Designing a nanobody against a Pasteurellaceae helix-turn-helix protein

The starting design is a 119-residue nanobody (VHH), and the model finds no convincing way to seat it on its target, a helix-turn-helix domain-containing protein from Pasteurellaceae. All structures and outcomes here are computed predictions that no experiment has checked.

Target sequence: MTTQSETIQTIEQAQSVQPYQKKLINIEEVKAITGFSTTTIYKLMNKGEFPKAKKCGRSTRWRLADIESYIAS

Starting nanobody: EVQLVESGGGLVQPGGSLRLSCAASGFTFYIYFMSWVRQAPGKGLEWVSYISGYLGTANYADSVKGRFTISRDNSKNTLYLQMNSLRAEDTASYYCARLIPGRREYSVWGQGTLVTVSS

The two are predicted to dock like this:
Amino acid sequence: MTTQSETIQTIEQAQSVQPYQKKLINIEEVKAITGFSTTTIYKLMNKGEFPKAKKCGRSTRWRLADIESYIAS
Amino acid sequence: EVQLVESGGGLVQPGGSLRLSCAASGFTFYIYFMSWVRQAPGKGLEWVSYISGYLGTANYADSVKGRFTISRDNSKNTLYLQMNSLRAEDTASYYCARLIPGRREYSVWGQGTLVTVSS
């Protein structure tokens, strides 16, 4: 579909720039950038001392911005 | 293969400026904190600055605040250090390093680039 409809969608996508806070990462990426084990991450979450995860169906994800703010704070 | 390659070092007069670059490859650059660390001749390692991967949040050692600016271009997998108002005490080998904050360690190091500040 290389019609006007695709052109309009492309323009709308370019105008709908998402903020960095919406990048989601998985547990393996969280472990890689924090250096924490899975066990440590969940212990800290249970204590309210780590950014809360989001459930995306059966997947568990974190906002990358939240992890970075946690590390930098 | 994970690699960090620094460039841009050289001889500069006091008060001058240099911009260091660090080309990264072999890993997902934008998720990692990156750091600059320097070593003056005959001295130990001194942390200079770090920057977060995605948000670009930066922090600096007191000795370089207001003179040095860390930045990154994630589209080019490149880390930068803009050094202004250079002083003789900034003379050092400058290393790019991948920071793992939870372990307070650097998991990958570059080879270093020498900066000499001398009249």

Residues are numbered sequentially along each chain, without an antibody numbering scheme. Each candidate is made from, and compared with, the best design so far, called the parent sequence.

1. How does Gly53Lys, in the binder's CDR2, stack up against the parent sequence? Result: behind it in predicted binding. A long, positively charged side chain replaces a residue that has none. Neither version docks reliably, so contacts cannot explain the drop.

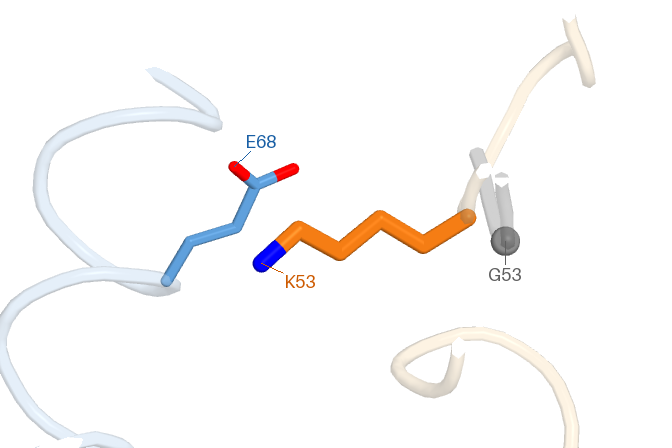
Gly53Lys with target Glu68, showing the old side chain in gray, the new one in orange and target residues in blue. In every panel, a dashed line is a polar contact in that particular model; a bond that most other predictions lack is treated as absent in the text.

2. What does Gly53Arg do to binding? Result: it erodes predicted binding. Arginine offers a broader charged group than lysine, but the pose stays uncertain. The two losses suggest that long, basic side chains suit this position poorly, and the glycine stays.

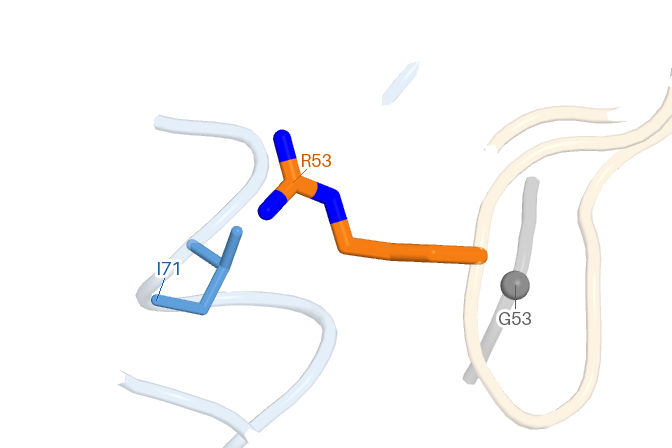
Gly53Arg with target Ile71.

3. Would Phe33Met/Pro101Met be a gain or a loss? Result: neither, as predicted binding is about the same. Flexible, hydrophobic methionines replace an aromatic ring in CDR1 and a rigid proline in CDR3. The nanobody still finds no settled position, and neither substitution is kept.

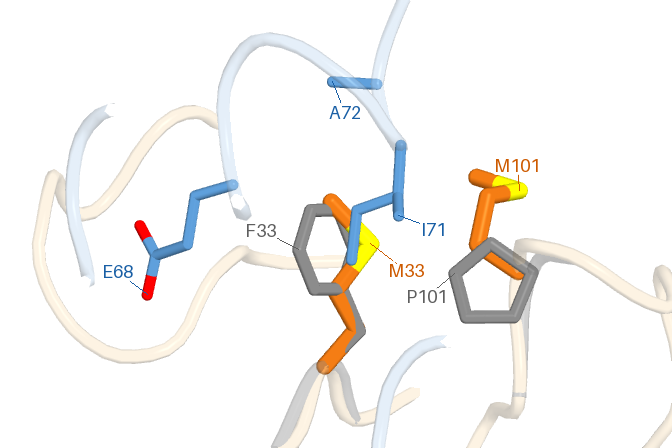
Phe33Met/Pro101Met with target Glu68, Ile71 and Ala72.

4. Does Phe33Gln/Ile100Leu push affinity up or down? Result: down, according to the model. The CDR1 ring becomes a polar amide, while a CDR3 side chain changes only its branching. Losing hydrophobic surface may be the cost, but there is no dependable pose to check this against.

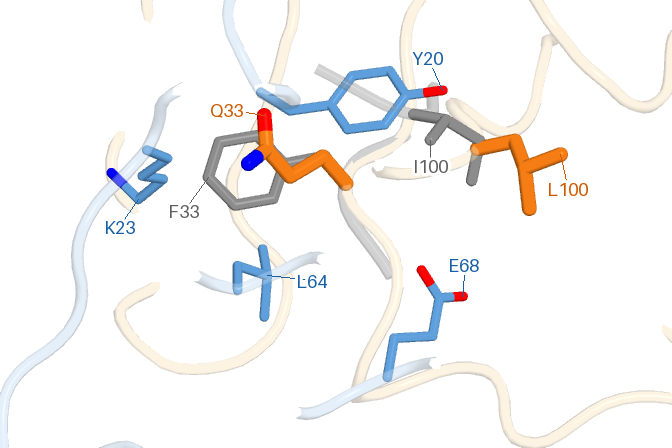
Phe33Gln/Ile100Leu with target Tyr20, Lys23, Leu64 and Glu68.

5. Is it true that Phe33Arg/Tyr54Lys leaves binding unaffected? Result: no, predicted binding drops. Aromatic residues in CDR1 and CDR2 both give way to positive charges. The docking remains unresolved, and the loss cannot be assigned to either position.

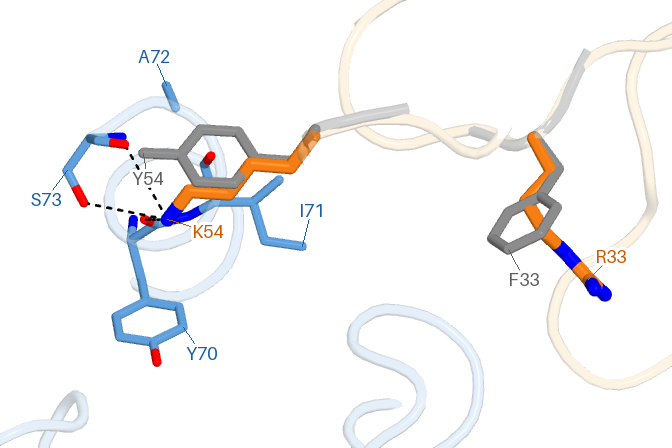
Phe33Arg/Tyr54Lys with target Tyr70, Ile71, Ala72 and Ser73.

6. Does Phe33Lys/Tyr54Phe hold the target more firmly than the parent sequence does? Result: no, less firmly in the prediction. Binder position 54 loses only a hydroxyl, while position 33 gains a charge. There is again no trustworthy pose, but every candidate with a polar or charged residue at 33 has fallen behind, hinting that it should stay hydrophobic.

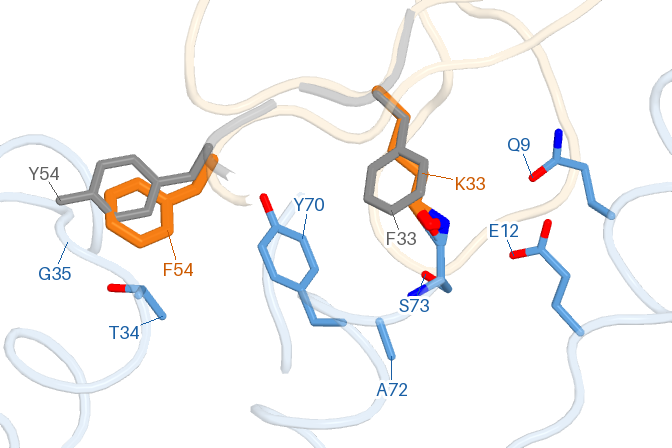
Phe33Lys/Tyr54Phe with target residues including Thr34, Gly35 and Tyr70.

7. Where does Pro101Ile/Gly102Leu stand relative to the parent sequence? Result: ahead of it in predicted binding, and the nanobody now takes a defined pose. In CDR3, Leu102 nestles against the target's Thr34, Phe36 and Ile71, while Ile101 only grazes target Ile33 and Ile71. Leucine can cover this largely nonpolar patch in a way glycine cannot, so it looks like the larger contributor, though the pair is tested together. Both substitutions enter the parent sequence.

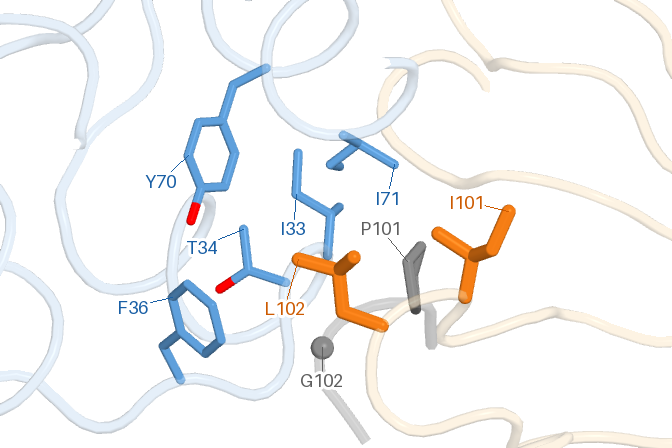
Pro101Ile/Gly102Leu with target Ile33, Thr34, Phe36, Tyr70 and Ile71.

8. How does Leu55His/Ile101Asp change binding? Result: it weakens predicted binding. In the parent sequence, CDR2's Leu55 rests on target Ala65 and Glu68, and its backbone hydrogen-bonds to that glutamate. Ile101 lightly touches the target's isoleucines. With both made polar, the pose becomes uncertain. A charged aspartate beside nonpolar side chains is a plausible cause, as is losing the leucine's packing.

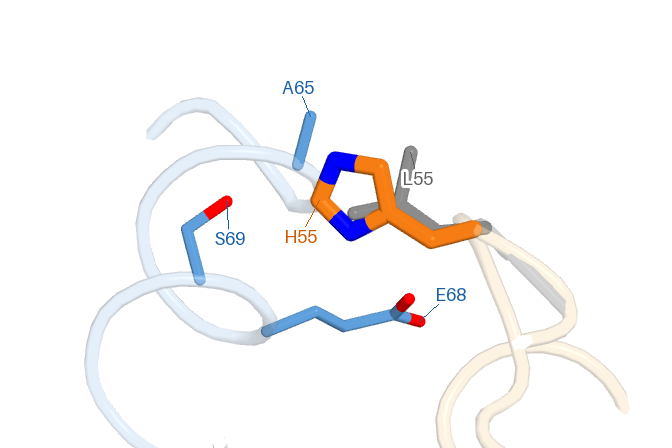
Leu55His with target Ala65, Glu68 and Ser69.

9. Is Tyr32Met/Arg103Asn a gain or a loss? Result: neither one, by the model's estimate. In CDR1, methionine lies against target Ala32 and Ile33 just as the tyrosine does. In CDR3, Arg103's packing on target Gly35 gives way to the asparagine's faint contact with Thr34 and Gly35, and the pose shifts. Neither original side chain seems essential, but the parent sequence stays.

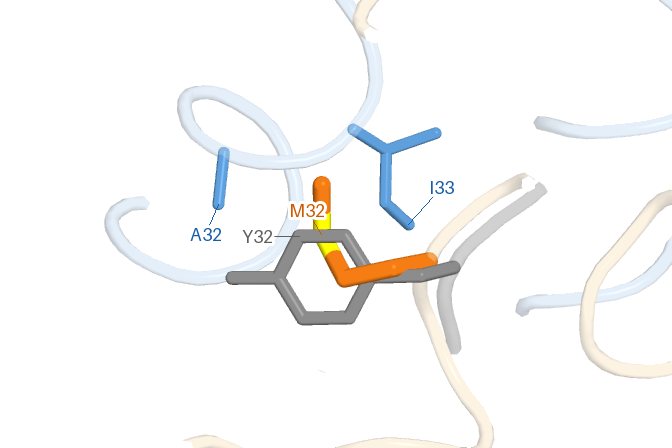
Tyr32Met with target Ala32 and Ile33.

10. Which way does Tyr32Lys/Arg103Gly move affinity? Result: sharply down in the prediction, with no reliable pose left. Lysine brings a charge to where tyrosine meets the target's nonpolar Ala32 and Ile33. Glycine removes the side chain that rests on target Gly35 and loosens CDR3. Either could explain why this pair fares so much worse than methionine and asparagine.

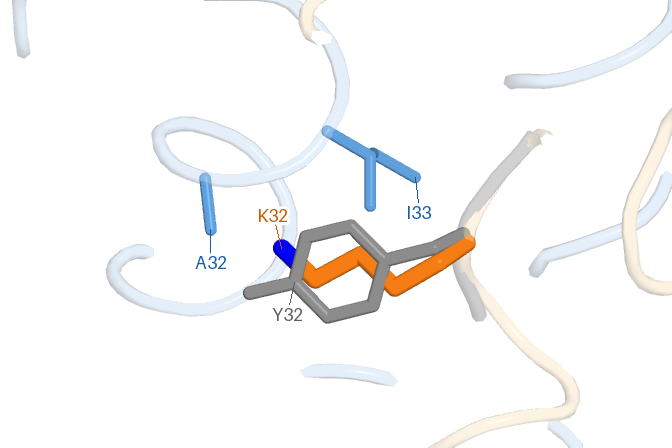
Tyr32Lys with target Ala32 and Ile33.

11. Does Tyr30Phe/Leu102Val leave binding as it is? Result: no, predicted binding falls. CDR1's Tyr30, which leans on target Lys23 and Leu64, loses its hydroxyl. Leu102, set against target Thr34, Phe36 and Ile71, becomes a carbon shorter. The variant has no clear pose, perhaps because valine cannot span that patch, although the tyrosine change may also matter.

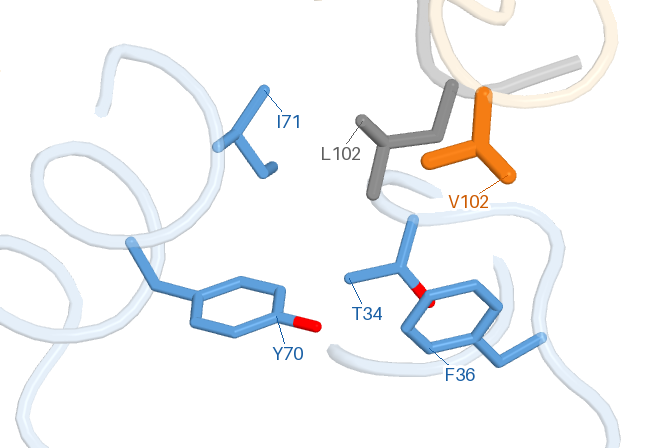
Leu102Val with target Thr34, Phe36, Tyr70 and Ile71.

12. Does Tyr54Val give a firmer hold on the target? Result: yes, a much firmer one in the model. The binder's tyrosine packs against target Lys23, Leu64 and Ala65, whereas valine sits among Tyr20, Gln21, Leu64 and Glu68. Both keep a backbone hydrogen bond to Glu68. This is a lone substitution, so the gain belongs to it, probably because a compact hydrophobic side chain fits between these helical residues better than a bulky ring. Val54 joins the parent sequence.

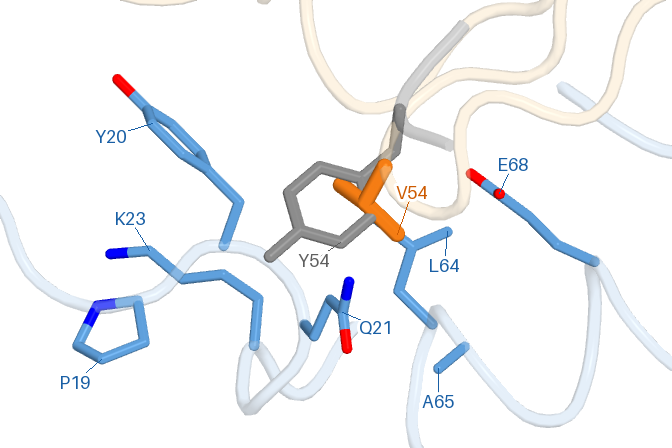
Tyr54Val with target residues including Tyr20, Gln21, Lys23, Leu64, Ala65 and Glu68.

13. How does Val54Tyr/Leu99Phe compare with the parent sequence? Result: far behind it in predicted binding. Valine's fit against target Tyr20, Gln21, Leu64 and Glu68 is given up, and the nanobody no longer docks convincingly. Restoring tyrosine undoes the previous gain and likely explains much of the loss. CDR3's Leu99 has no lasting contact with the target, so any effect of enlarging it is unclear.

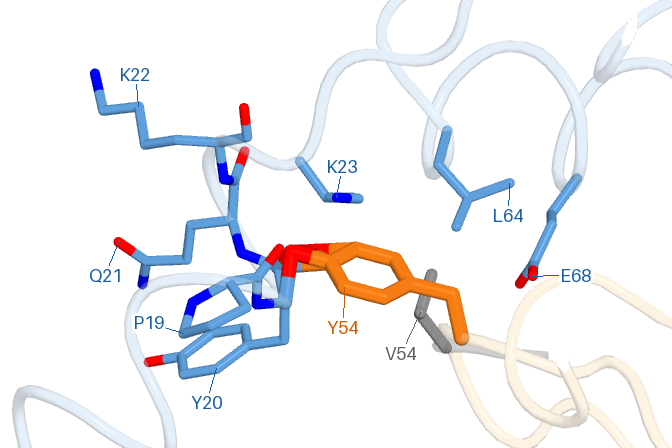
Val54Tyr with target residues including Tyr20, Gln21, Lys23, Leu64 and Glu68.

14. What effect does Ile31Leu/Val54Tyr have? Result: it severely erodes predicted binding. In CDR1, Leu31 keeps the isoleucine's contacts with target Glu29 and Leu64 but loses Ile33. Tyr54 looks well connected: it packs on target Tyr20, Lys23, Leu64 and Glu68, retains its backbone bond to Glu68, and hydrogen-bonds to the backbone of Tyr20 and Gln21. However, the binder's Tyr30 and framework Asn74 both lose touch with target Tyr20. The ring may be displacing its neighbors, and its added hydrogen bonds do not rescue the pair.

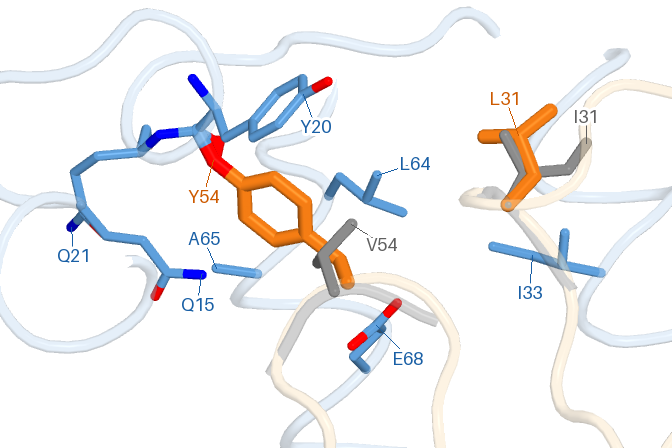
Ile31Leu/Val54Tyr with target residues including Tyr20, Gln21, Ile33, Leu64 and Glu68.

15. Would Tyr32Pro/Ile101Pro count as a gain or a loss? Result: a predicted gain. Pro32 gives up the tyrosine's packing on target Ala32 and Ile33 and makes no steady contact of its own. Pro101, the starting residue restored, rests on target Ile71 as the isoleucine does. Nearby, the binder's Ile31 trades target Ile33 for Ile25. These contacts do not obviously explain the improvement, though the prolines may stiffen their loops in a useful shape. Both are carried forward.

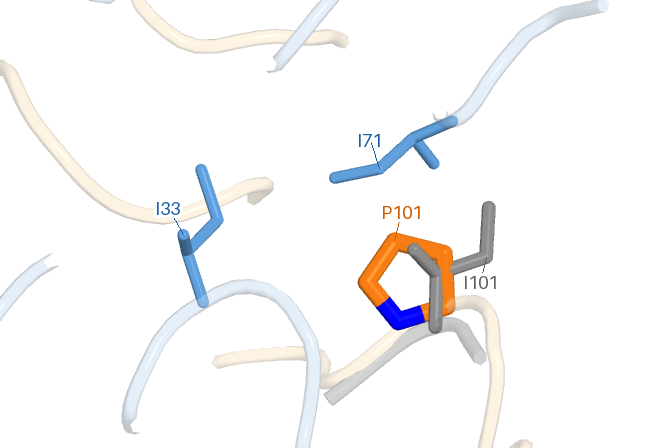
Ile101Pro with target Ile33 and Ile71.

16. Does Phe33Ala/Leu102Val raise or lower affinity? Result: it lowers predicted affinity steeply, and the pose is no longer dependable. In the parent sequence, Phe33 lies against target Ile33, Glu68 and Ile71, while Leu102 covers Thr34, Phe36 and Ile71. Shrinking both probably leaves the area around Ile71 underfilled. Valine at 102 has now appeared in two losses, though never alone.

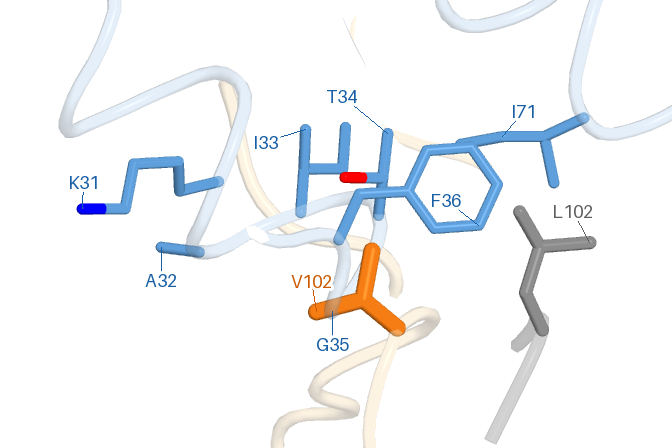
Leu102Val with target residues including Ile33, Thr34, Gly35, Phe36 and Ile71.

17. Is binding unaffected by Phe33Trp? Result: no, predicted binding drops greatly. Phenylalanine sits between target Ile33, Glu68 and Ile71, but with tryptophan the model cannot place the nanobody with confidence. Since nothing else changes, the likely reading is that the double ring is too large for this space, even though it is also aromatic.

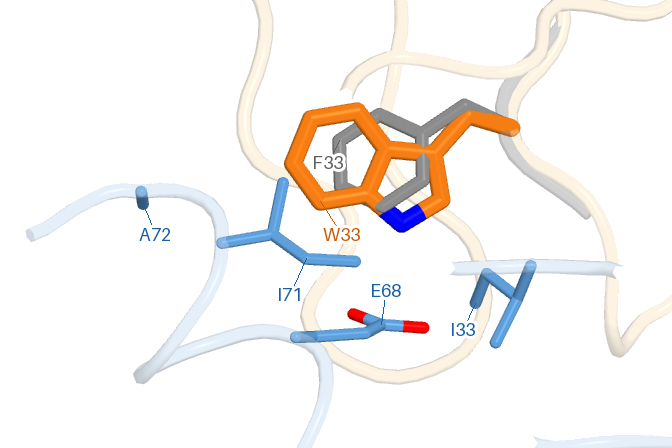
Phe33Trp with target Ile33, Glu68, Ile71 and Ala72.

The best design overall is candidate 15, which differs from the start by Tyr32Pro/Tyr54Val/Gly102Leu. Its predicted binding is far better than the starting design's, and its interface is modelled with confidence.

Final nanobody: EVQLVESGGGLVQPGGSLRLSCAASGFTFYIPFMSWVRQAPGKGLEWVSYISGVLGTANYADSVKGRFTISRDNSKNTLYLQMNSLRAEDTASYYCARLIPLRREYSVWGQGTLVTVSS

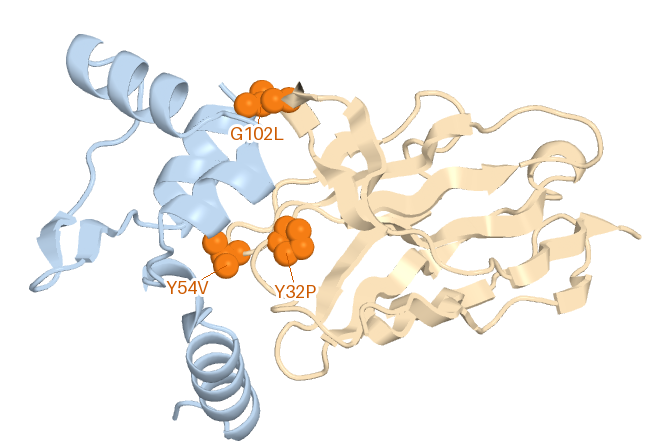
The final complex, with the target in pale blue, the binder in pale orange and the side chains that differ from the start as orange spheres.

So what does this target want? The predictions favor well-sized hydrophobic side chains around a hydrogen-bonded anchor at target Glu68. That glutamate bonds to the binder's Ser52 and to the backbone of Gly53, Val54 and Leu55. Position 54 does best with compact valine, which meets target Tyr20, Leu64, Ala65 and Glu68, while Leu55 adds packing on Ala65 and Glu68.

Around target Ile71, the model favors phenylalanine at binder position 33, with Pro101 alongside and a full-length leucine at 102 reaching target Thr34 and Phe36. The rest of the interface comes from binder Tyr30 on target Tyr20, Lys23 and Leu64, Ile31 on Ile25 and Glu29, Asn74 on Tyr20, and Arg103 on Gly35. Binder position 32 apparently needs no direct contact and accommodates proline.

The clearest things to avoid, by these predictions, are tyrosine at binder position 54, tryptophan at 33, and lysine or arginine at 53. Evidence from paired substitutions is less certain, but it also argues against polar or tiny residues at 33, charges at 32 or 101, histidine at 55, and shortening Leu102.